Target, a DUF3630 domain-containing protein from Eikenella (possibly one domain of it): MRTPFKLNTSLWELPSAHADDISSQYIDTALRQHPCIHLSDYAMAPNADMWAITFQGNDFIVANDLADGLSIRFSDLAQTDWAEELLAIIEPSKAT

Starting design, an antibody Fv: VH: EVQLVESGGGLVQPGGSLRLSCATSGYTGIFFNIHWVRQAPGKGLEWVASIYDYFDSTNYNQRFKGRFTISLDKSKRTAYLQMNSLRAEDTAVYYCASTSLASFDYWGQGTLVTVSS VL: DIQMTQSPSSLSASVGDRVTITCRASQSLISKSLNRLHWYQQKPGKAPKVLISYVNNLQSGVPSRFSGSGSGTDFTLTISSLQPEDFATYYCQHLSSGYATFGQGTKVEIK

The two are predicted to dock like this:
Amino acid sequence: MRTPFKLNTSLWELPSAHADDISSQYIDTALRQHPCIHLSDYAMAPNADMWAITFQGNDFIVANDLADGLSIRFSDLAQTDWAEELLAIIEPSKAT
Amino acid sequence: EVQLVESGGGLVQPGGSLRLSCATSGYTGIFFNIHWVRQAPGKGLEWVASIYDYFDSTNYNQRFKGRFTISLDKSKRTAYLQMNSLRAEDTAVYYCASTSLASFDYWGQGTLVTVSS
Amino acid sequence: DIQMTQSPSSLSASVGDRVTITCRASQSLISKSLNRLHWYQQKPGKAPKVLISYVNNLQSGVPSRFSGSGSGTDFTLTISSLQPEDFATYYCQHLSSGYATFGQGTKVEIK
């Protein structure tokens, strides 16, 4: 069971178990192909690729940090179950 | 649609200062950013600095050694380039530009800065 | 710092010719499996405009005669059949972590 942590005063962050292995090309493709994900913005921030998306009526930021890898950022802990579902959509398939 | 408009260019003596403005409209994404890019007469493009609103970050080309400062008025979505200790080599058209999904998709028309005695 | 060198610095060609411009980076432009190299066109007296992002992704409205290829440190812009409106200067550009670097430019003149 993975618990989001407080990133700053406004955001929570849920890290991926695949943090170091996932390419930004793979993530970008997954976000653009999924019928329930709406991609609204992207930036190459100083340390991360960042995508702004809407999923299930909720706004998320997908981050692929150069050091820390893939994570999902969101404003309300109530969004955690959707953030976990979003990670499952964009992570490579994994047997666990 | 996104529009960028530079202003504040003009003639200034060596050692002087000048502040450029980049007024923006129509940008709706959360990763609002402004880059300054300059072009000396007959020369290529040279990146100067960037500011990203969401990340509260600024980045500089080391060639300018702290003479230039980028800033942002978040409420107006207007970026500024403060240029100090100006030299003849700083004579250029100064563009502002912004990214959307990958590259500099939005550009202003530029403002001319002339540094001359 | 990354240095970007274009070749040639200028060229002249006839309408209908195939034109190839190269861009070489001093170090690899790949991070997180993305080749972070873009191509711009600039006409005299105008701001640049993007043609191609991430090596080979044509921007909307850019004619299909433009294409890009390459990886890592070596990249190519190709115009398959040069048209009169392609008279311009072309720049390669790296953008990563909020920093950008441009090549010195290639001026294309129509005979």

The site centres on the target strand running through D41, Y42, A43, M44 and A45, with D49 to A52 and I61 nearby and a helix bearing S24 and Q25 at one side. Heavy Y27 and the backbones of heavy I30 and F31 hydrogen-bond to target D41, while heavy F31 and F55 cover the nonpolar surface around target A43 and M50. The light chain's CDR-L1 reaches the helix and target D49.

Every structure and outcome here comes from a model's prediction, and none from an experiment. Binder residues are marked heavy or light and numbered sequentially along each chain, without an antibody numbering scheme. Each step is made on, and compared with, the working design, meaning the best so far.

## Step 1: light L34V

Light L34, in CDR-L1, rests against target S24 and Q25. Following its replacement with valine, the complex shows impaired predicted binding, and the starting design stays. The model cannot place the variant reliably, so its contacts are unknown. Valine may be too short to reach the helix as leucine does.

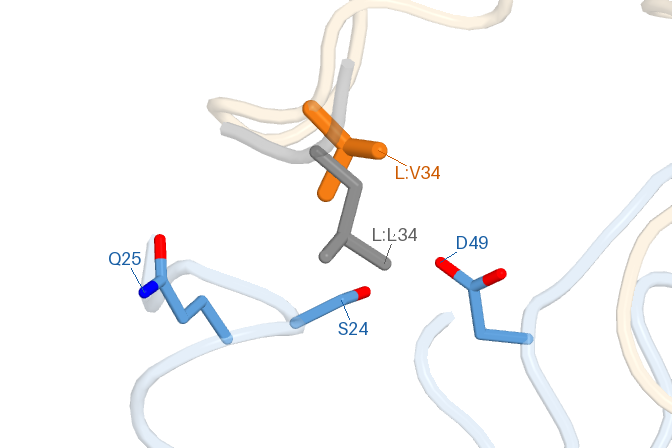
Light L34V beside target S24, Q25 and D49, with the old side chain gray, the new one orange and target residues blue. Here and below, any dashes link polar atoms that lie close in one sampled model; a bond that most other predictions lack is treated as absent in the text.

## Step 2: light S33G

Light S33, also in CDR-L1, lies against target S23. The model's output for S33G is improved binding, and the replacement enters the working design. Glycine only grazes target S23 and Q25, so added contact does not explain the gain. Its backbone freedom may let the loop settle more comfortably.

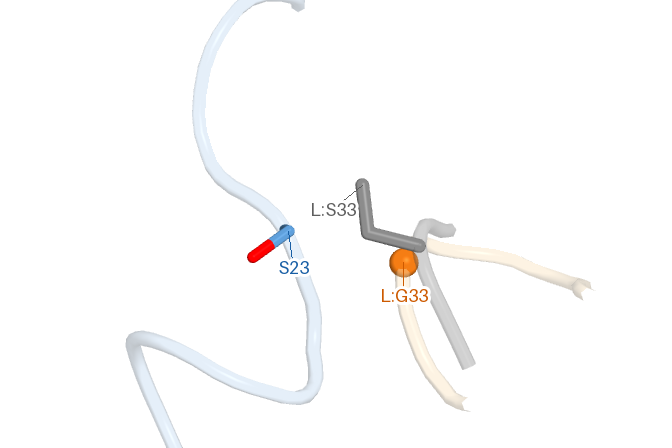
Light S33G beside target S23.

## Step 3: heavy F31R and light L34Q

Heavy F31, in CDR-H1, contacts target D41 to A43 and M50 to A52, while light L34 meets target S24 and Q25. Together, these replacements are predicted to make the binder bind much worse, and both are dropped. No trustworthy placement emerges. Putting polar groups where nonpolar side chains were packed is a likely cause, though the two effects cannot be separated.

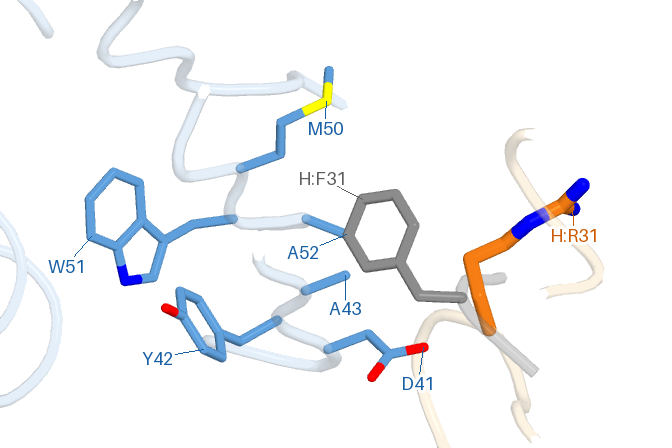
Heavy F31R, laid onto the earlier design's pose, among target D41 to A43 and M50 to A52.

## Step 4: heavy S100L

Heavy S100, in CDR-H3, only brushes target D41 and Y42. Introduced into the binder, S100L gives an improved predicted affinity and is carried forward. Leucine lies against target D41, and its backbone hydrogen-bonds to that of target Y42. This closer fit to the strand seems to outweigh the contacts lost between heavy L101 and target D41, and between light K32 and target N64 and D65.

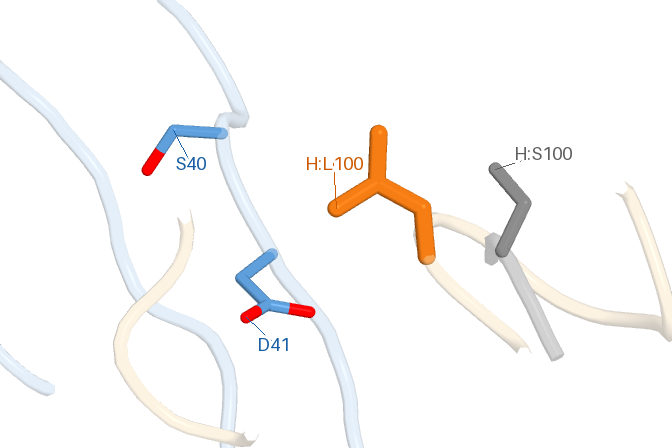
Heavy S100L beside target S40 and D41.

## Step 5: heavy G29Y and light R36N

Heavy G29, in CDR-H1, has marginal contact with target D41. Light R36, in CDR-L1, hydrogen-bonds to target Y42, leans on M44 and forms a salt bridge with D49. Predicted binding under the two replacements is severely impaired, and neither is kept. The variant's position on the target is uncertain. Asparagine lacks the charge and reach for the salt bridge, and tyrosine may crowd the heavy loop, so either could be responsible.

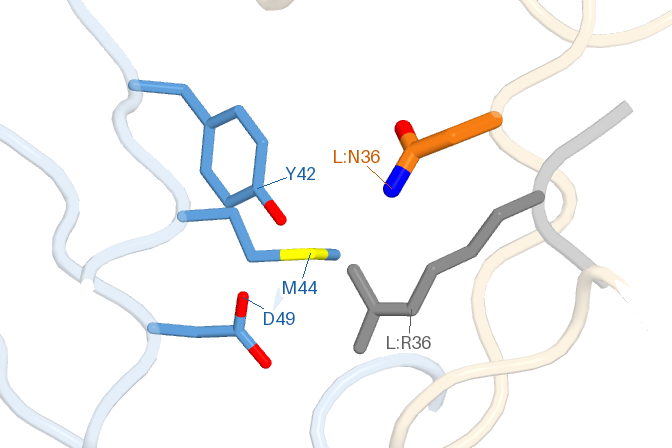
Light R36N beside target Y42, M44 and D49.

## Step 6: heavy F55S and light Y54S

Heavy F55, in CDR-H2, covers target A43, A45 and M50, while light Y54, in CDR-L2, skims target R32 and Y42. Following both replacements, the complex shows greatly impaired binding in the model, and the pair is discarded.

Heavy S55 only grazes target P46, and light S54 has no lasting contact. Heavy Y54 gains target M50, but heavy Y27 and L100 lose their contacts with target D41, and heavy I30 leaves target I61. Uncovering the nonpolar patch is a plausible cause, although heavy F55S is not tested alone.

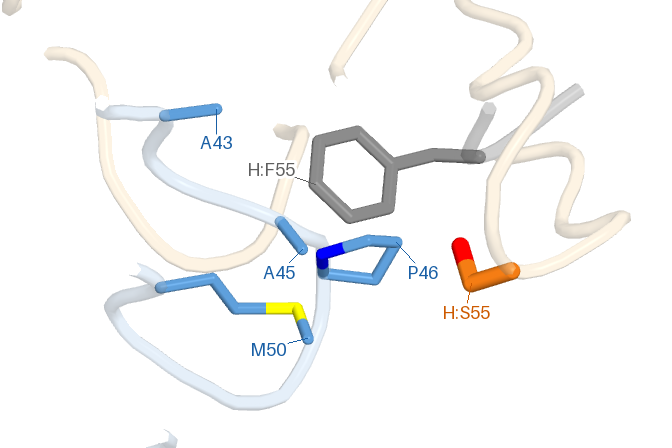
Heavy F55S beside target A43, A45, P46 and M50.

## Step 7: heavy F31W

Heavy F31 sits among target D41 to A43 and M50 to A52. For F31W, the model reports strongly impaired binding, so phenylalanine stays. Tryptophan keeps target A43, M50 and A52 and reaches I61, but loses D41, Y42 and W51. Heavy Y27 also loses its hydrogen bond to target D41 and heavy I30 leaves target I61, while heavy F55 gains target P46. The larger ring probably fits this space poorly and shifts the loop.

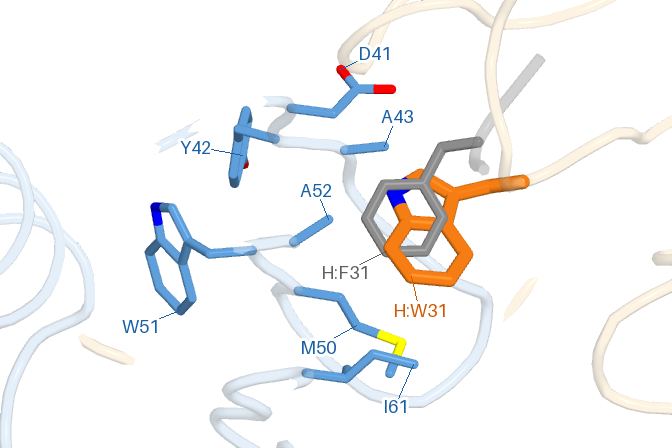
Heavy F31W among target D41 to A43, M50 to A52 and I61.

## Step 8: heavy F32L

Heavy F32, in CDR-H1, makes only glancing contact with target D41. F32L is expected to make the binder bind worse and is left out. Leucine has no consistent contact with the target. So small a change at the interface explains little, but the ring may support the loop from within.

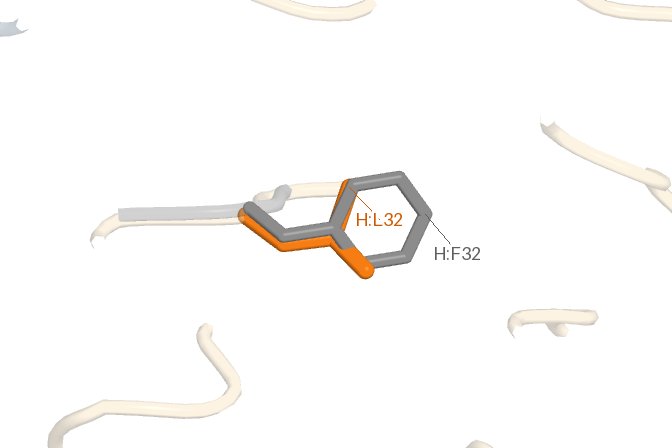
Heavy F32L, with no target residue close enough to be drawn.

## Step 9: light S97A

Light S97, in CDR-L3, sits at the fringe of target M44, A45 and P46. Introduced here, alanine gives a computed affinity that is roughly conserved, and the working design keeps serine. Alanine rests on target M44, and the even result suggests that the serine hydroxyl contributes little at this stage.

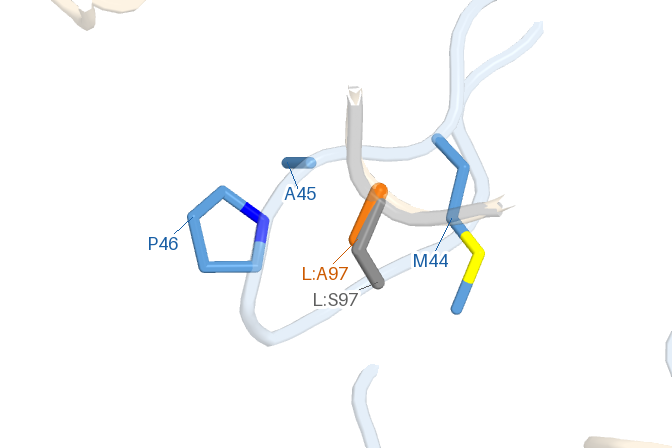
Light S97A beside target M44, A45 and P46.

## Step 10: heavy L101I and light L34Y

Heavy L101, in CDR-H3, now lies against target L39 and hydrogen-bonds through its backbone to target R32. Light L34 contacts target S24 and Q25. Modelled binding under this pair is sharply impaired, and both leucines stay. The model finds no dependable arrangement of the complex. Isoleucine's branching near the backbone could disturb CDR-H3, or tyrosine could fit poorly by the helix, but neither is isolated.

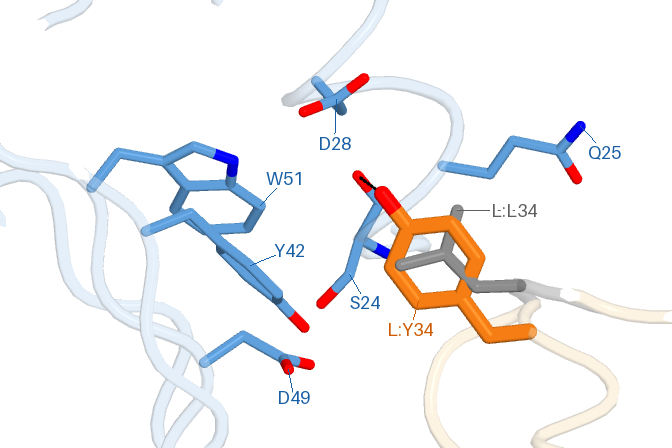
Light L34Y among target S24, Q25, D28, Y42, D49 and W51.

## Step 11: light L34F

Light L34, against target S24 and Q25, now becomes phenylalanine. Following L34F, the complex shows essentially unchanged predicted binding, and leucine is retained. The ring keeps both contacts and adds target D28 and W51. There appears to be room for a larger nonpolar group, though filling it brings no net gain.

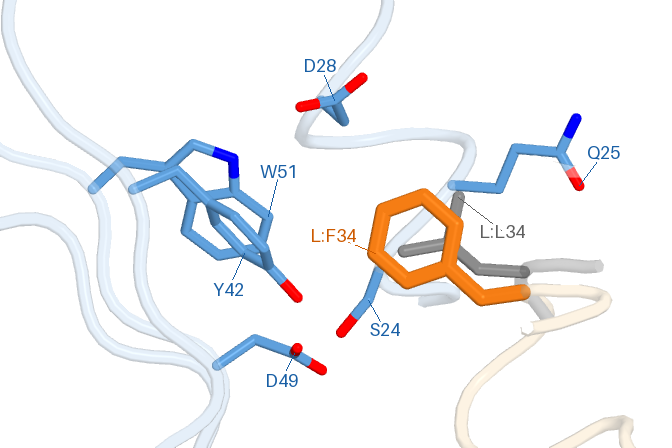
Light L34F among target S24, Q25, D28, Y42, D49 and W51.

## Step 12: light S97I

Light S97 is in faint contact with target M44, A45 and P46. The model's output for S97I is impaired binding, so serine remains. Isoleucine presses against all three residues, which means lost contact is not the explanation. Since alanine is tolerated, a bulky branched side chain may strain the loop or crowd the target.

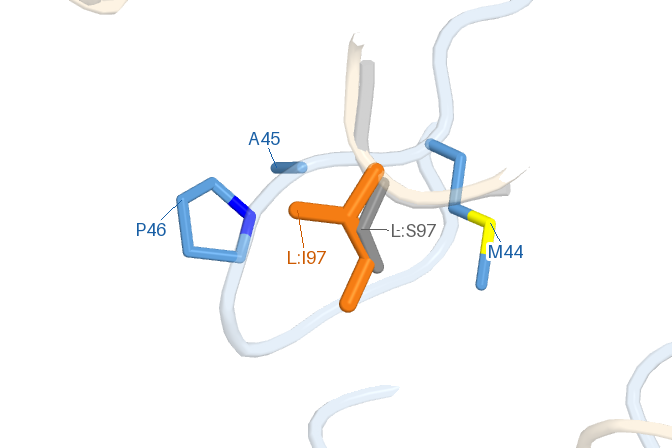
Light S97I beside target M44, A45 and P46.

## Step 13: light L34H and light S97L

Light L34 meets target S24 and Q25, and light S97 skirts target M44 to P46. The two replacements are predicted to make the binder bind far worse and are set aside. Histidine adds target D28 to the existing contacts, leucine lies on target M44 and P46, and light K32 regains its hydrogen bond to the target D65 backbone. These gains do not account for the result. Polarity at light 34, bulk at light 97 or both may be costly.

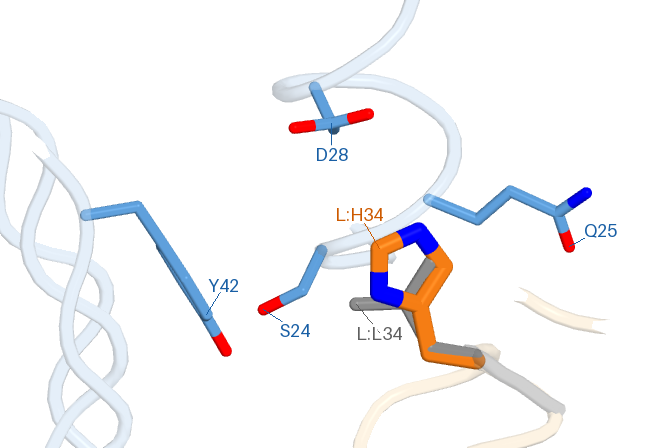
Light L34H beside target S24, Q25, D28 and Y42.

## Step 14: heavy T99I and light K32R

Heavy T99, in CDR-H3, brushes target D41 and Y42. Light K32, in CDR-L1, shares a backbone hydrogen bond with target S24 and rests on target L66. Introduced together, the replacements give a greatly improved predicted affinity, and both join the working design.

Light R32 keeps the backbone bond, trades target L66 for A48 and forms a salt bridge with target D49. Heavy I99 only grazes target Y42. Elsewhere, heavy Y54 gains target M50, and light S97 settles against target M44 and hydrogen-bonds to its backbone. Arginine's broad charged group suits a carboxylate, making the salt bridge an appealing explanation, but neither replacement can be credited alone.

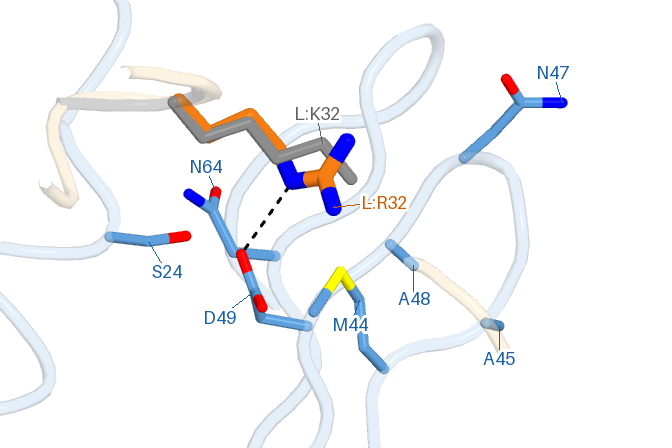
Light K32R near target S24, A48, D49 and their neighbours.

## Step 15: heavy I99F and light L95M

Heavy I99 has slight contact with target Y42, as does light L95, in CDR-L3, with target M44. Computed binding under these replacements is greatly impaired, and neither is adopted. Phenylalanine now lies against target Y42, while methionine remains marginal.

Light R32 gains target L66, but heavy Y54 leaves target M50, and the hydrogen bonds from heavy L100 to target Y42 and from light S97 to target M44 disappear. The altered side chains may push the loops off the target strand.

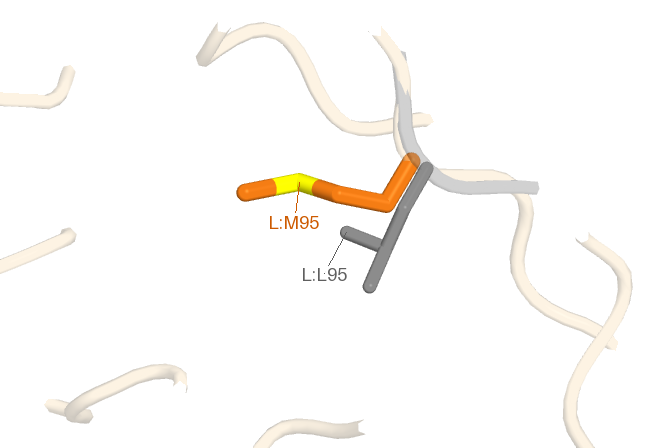
Light L95M, with no target residue close enough to be drawn.

## Step 16: heavy Y52E and light S97D

Heavy Y52, in CDR-H2, has no persistent target contact, whereas light S97 touches target M44 and hydrogen-bonds to its backbone. Following both replacements, the complex shows impaired predicted binding, and the working design stands. Heavy E52 also stays clear of the target. Light D97 loses the hydrogen bond and only skims target M44 to N47, while heavy L101 gains target S40. The lost bond may matter, as may adding negative charge near an already acidic site.

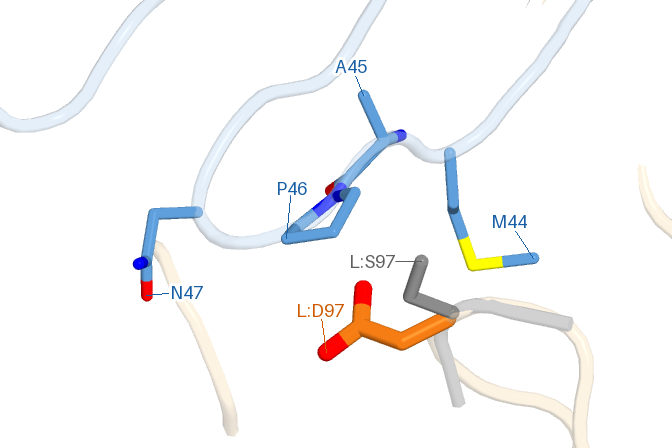
Light S97D beside target M44, A45, P46 and N47.

## The resulting design

The best design is that of step 14, carrying heavy T99I and S100L with light K32R and S33G. It is predicted to bind far better than the starting design, and its interface is modelled with confidence.

Final sequence: VH: EVQLVESGGGLVQPGGSLRLSCATSGYTGIFFNIHWVRQAPGKGLEWVASIYDYFDSTNYNQRFKGRFTISLDKSKRTAYLQMNSLRAEDTAVYYCASILLASFDYWGQGTLVTVSS VL: DIQMTQSPSSLSASVGDRVTITCRASQSLISRGLNRLHWYQQKPGKAPKVLISYVNNLQSGVPSRFSGSGSGTDFTLTISSLQPEDFATYYCQHLSSGYATFGQGTKVEIK

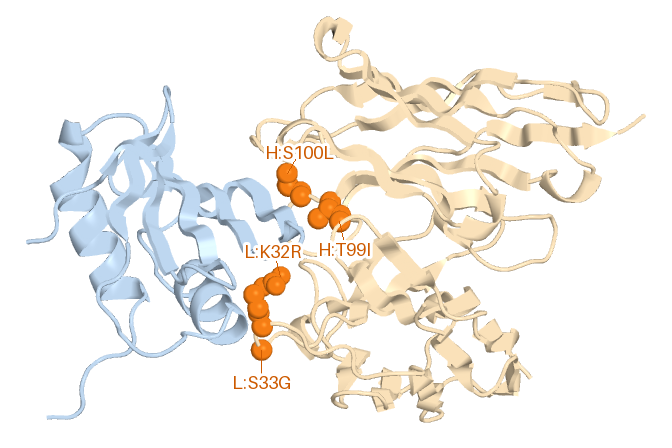
The whole final complex, with the target pale blue, the binder pale orange and side chains that differ from the start as orange spheres.

## What this target wants

The predictions favor a binder that hydrogen-bonds along the target strand from D41 to M44 and covers the nonpolar patch beside it. Heavy Y27 and the backbones of heavy I30 and F31 hold target D41, while leucine at heavy 100 adds packing and a backbone bond to target Y42. Heavy 31 does best with phenylalanine, and even tryptophan fares much worse. Heavy F32 is worth keeping despite its scant contact, as are heavy F55 and L101, although the evidence for those two comes from paired replacements.

On the light chain, the favored design pairs arginines at 32 and 36 with target D49. It has glycine at light 33, leucine at light 34, where phenylalanine does about as well, and a small residue at light 97, where serine can bond to the target M44 backbone. Light R32 is supported only in combination with heavy I99.

The predictions argue against shortening light 34 or adding bulk at heavy 31 or light 97. Less directly, they disfavor polar groups at the nonpolar contacts, added acidic residues and an aromatic ring at heavy 99. Extra contact alone is a poor guide here, especially when it comes at the expense of hydrogen bonds to the target strand.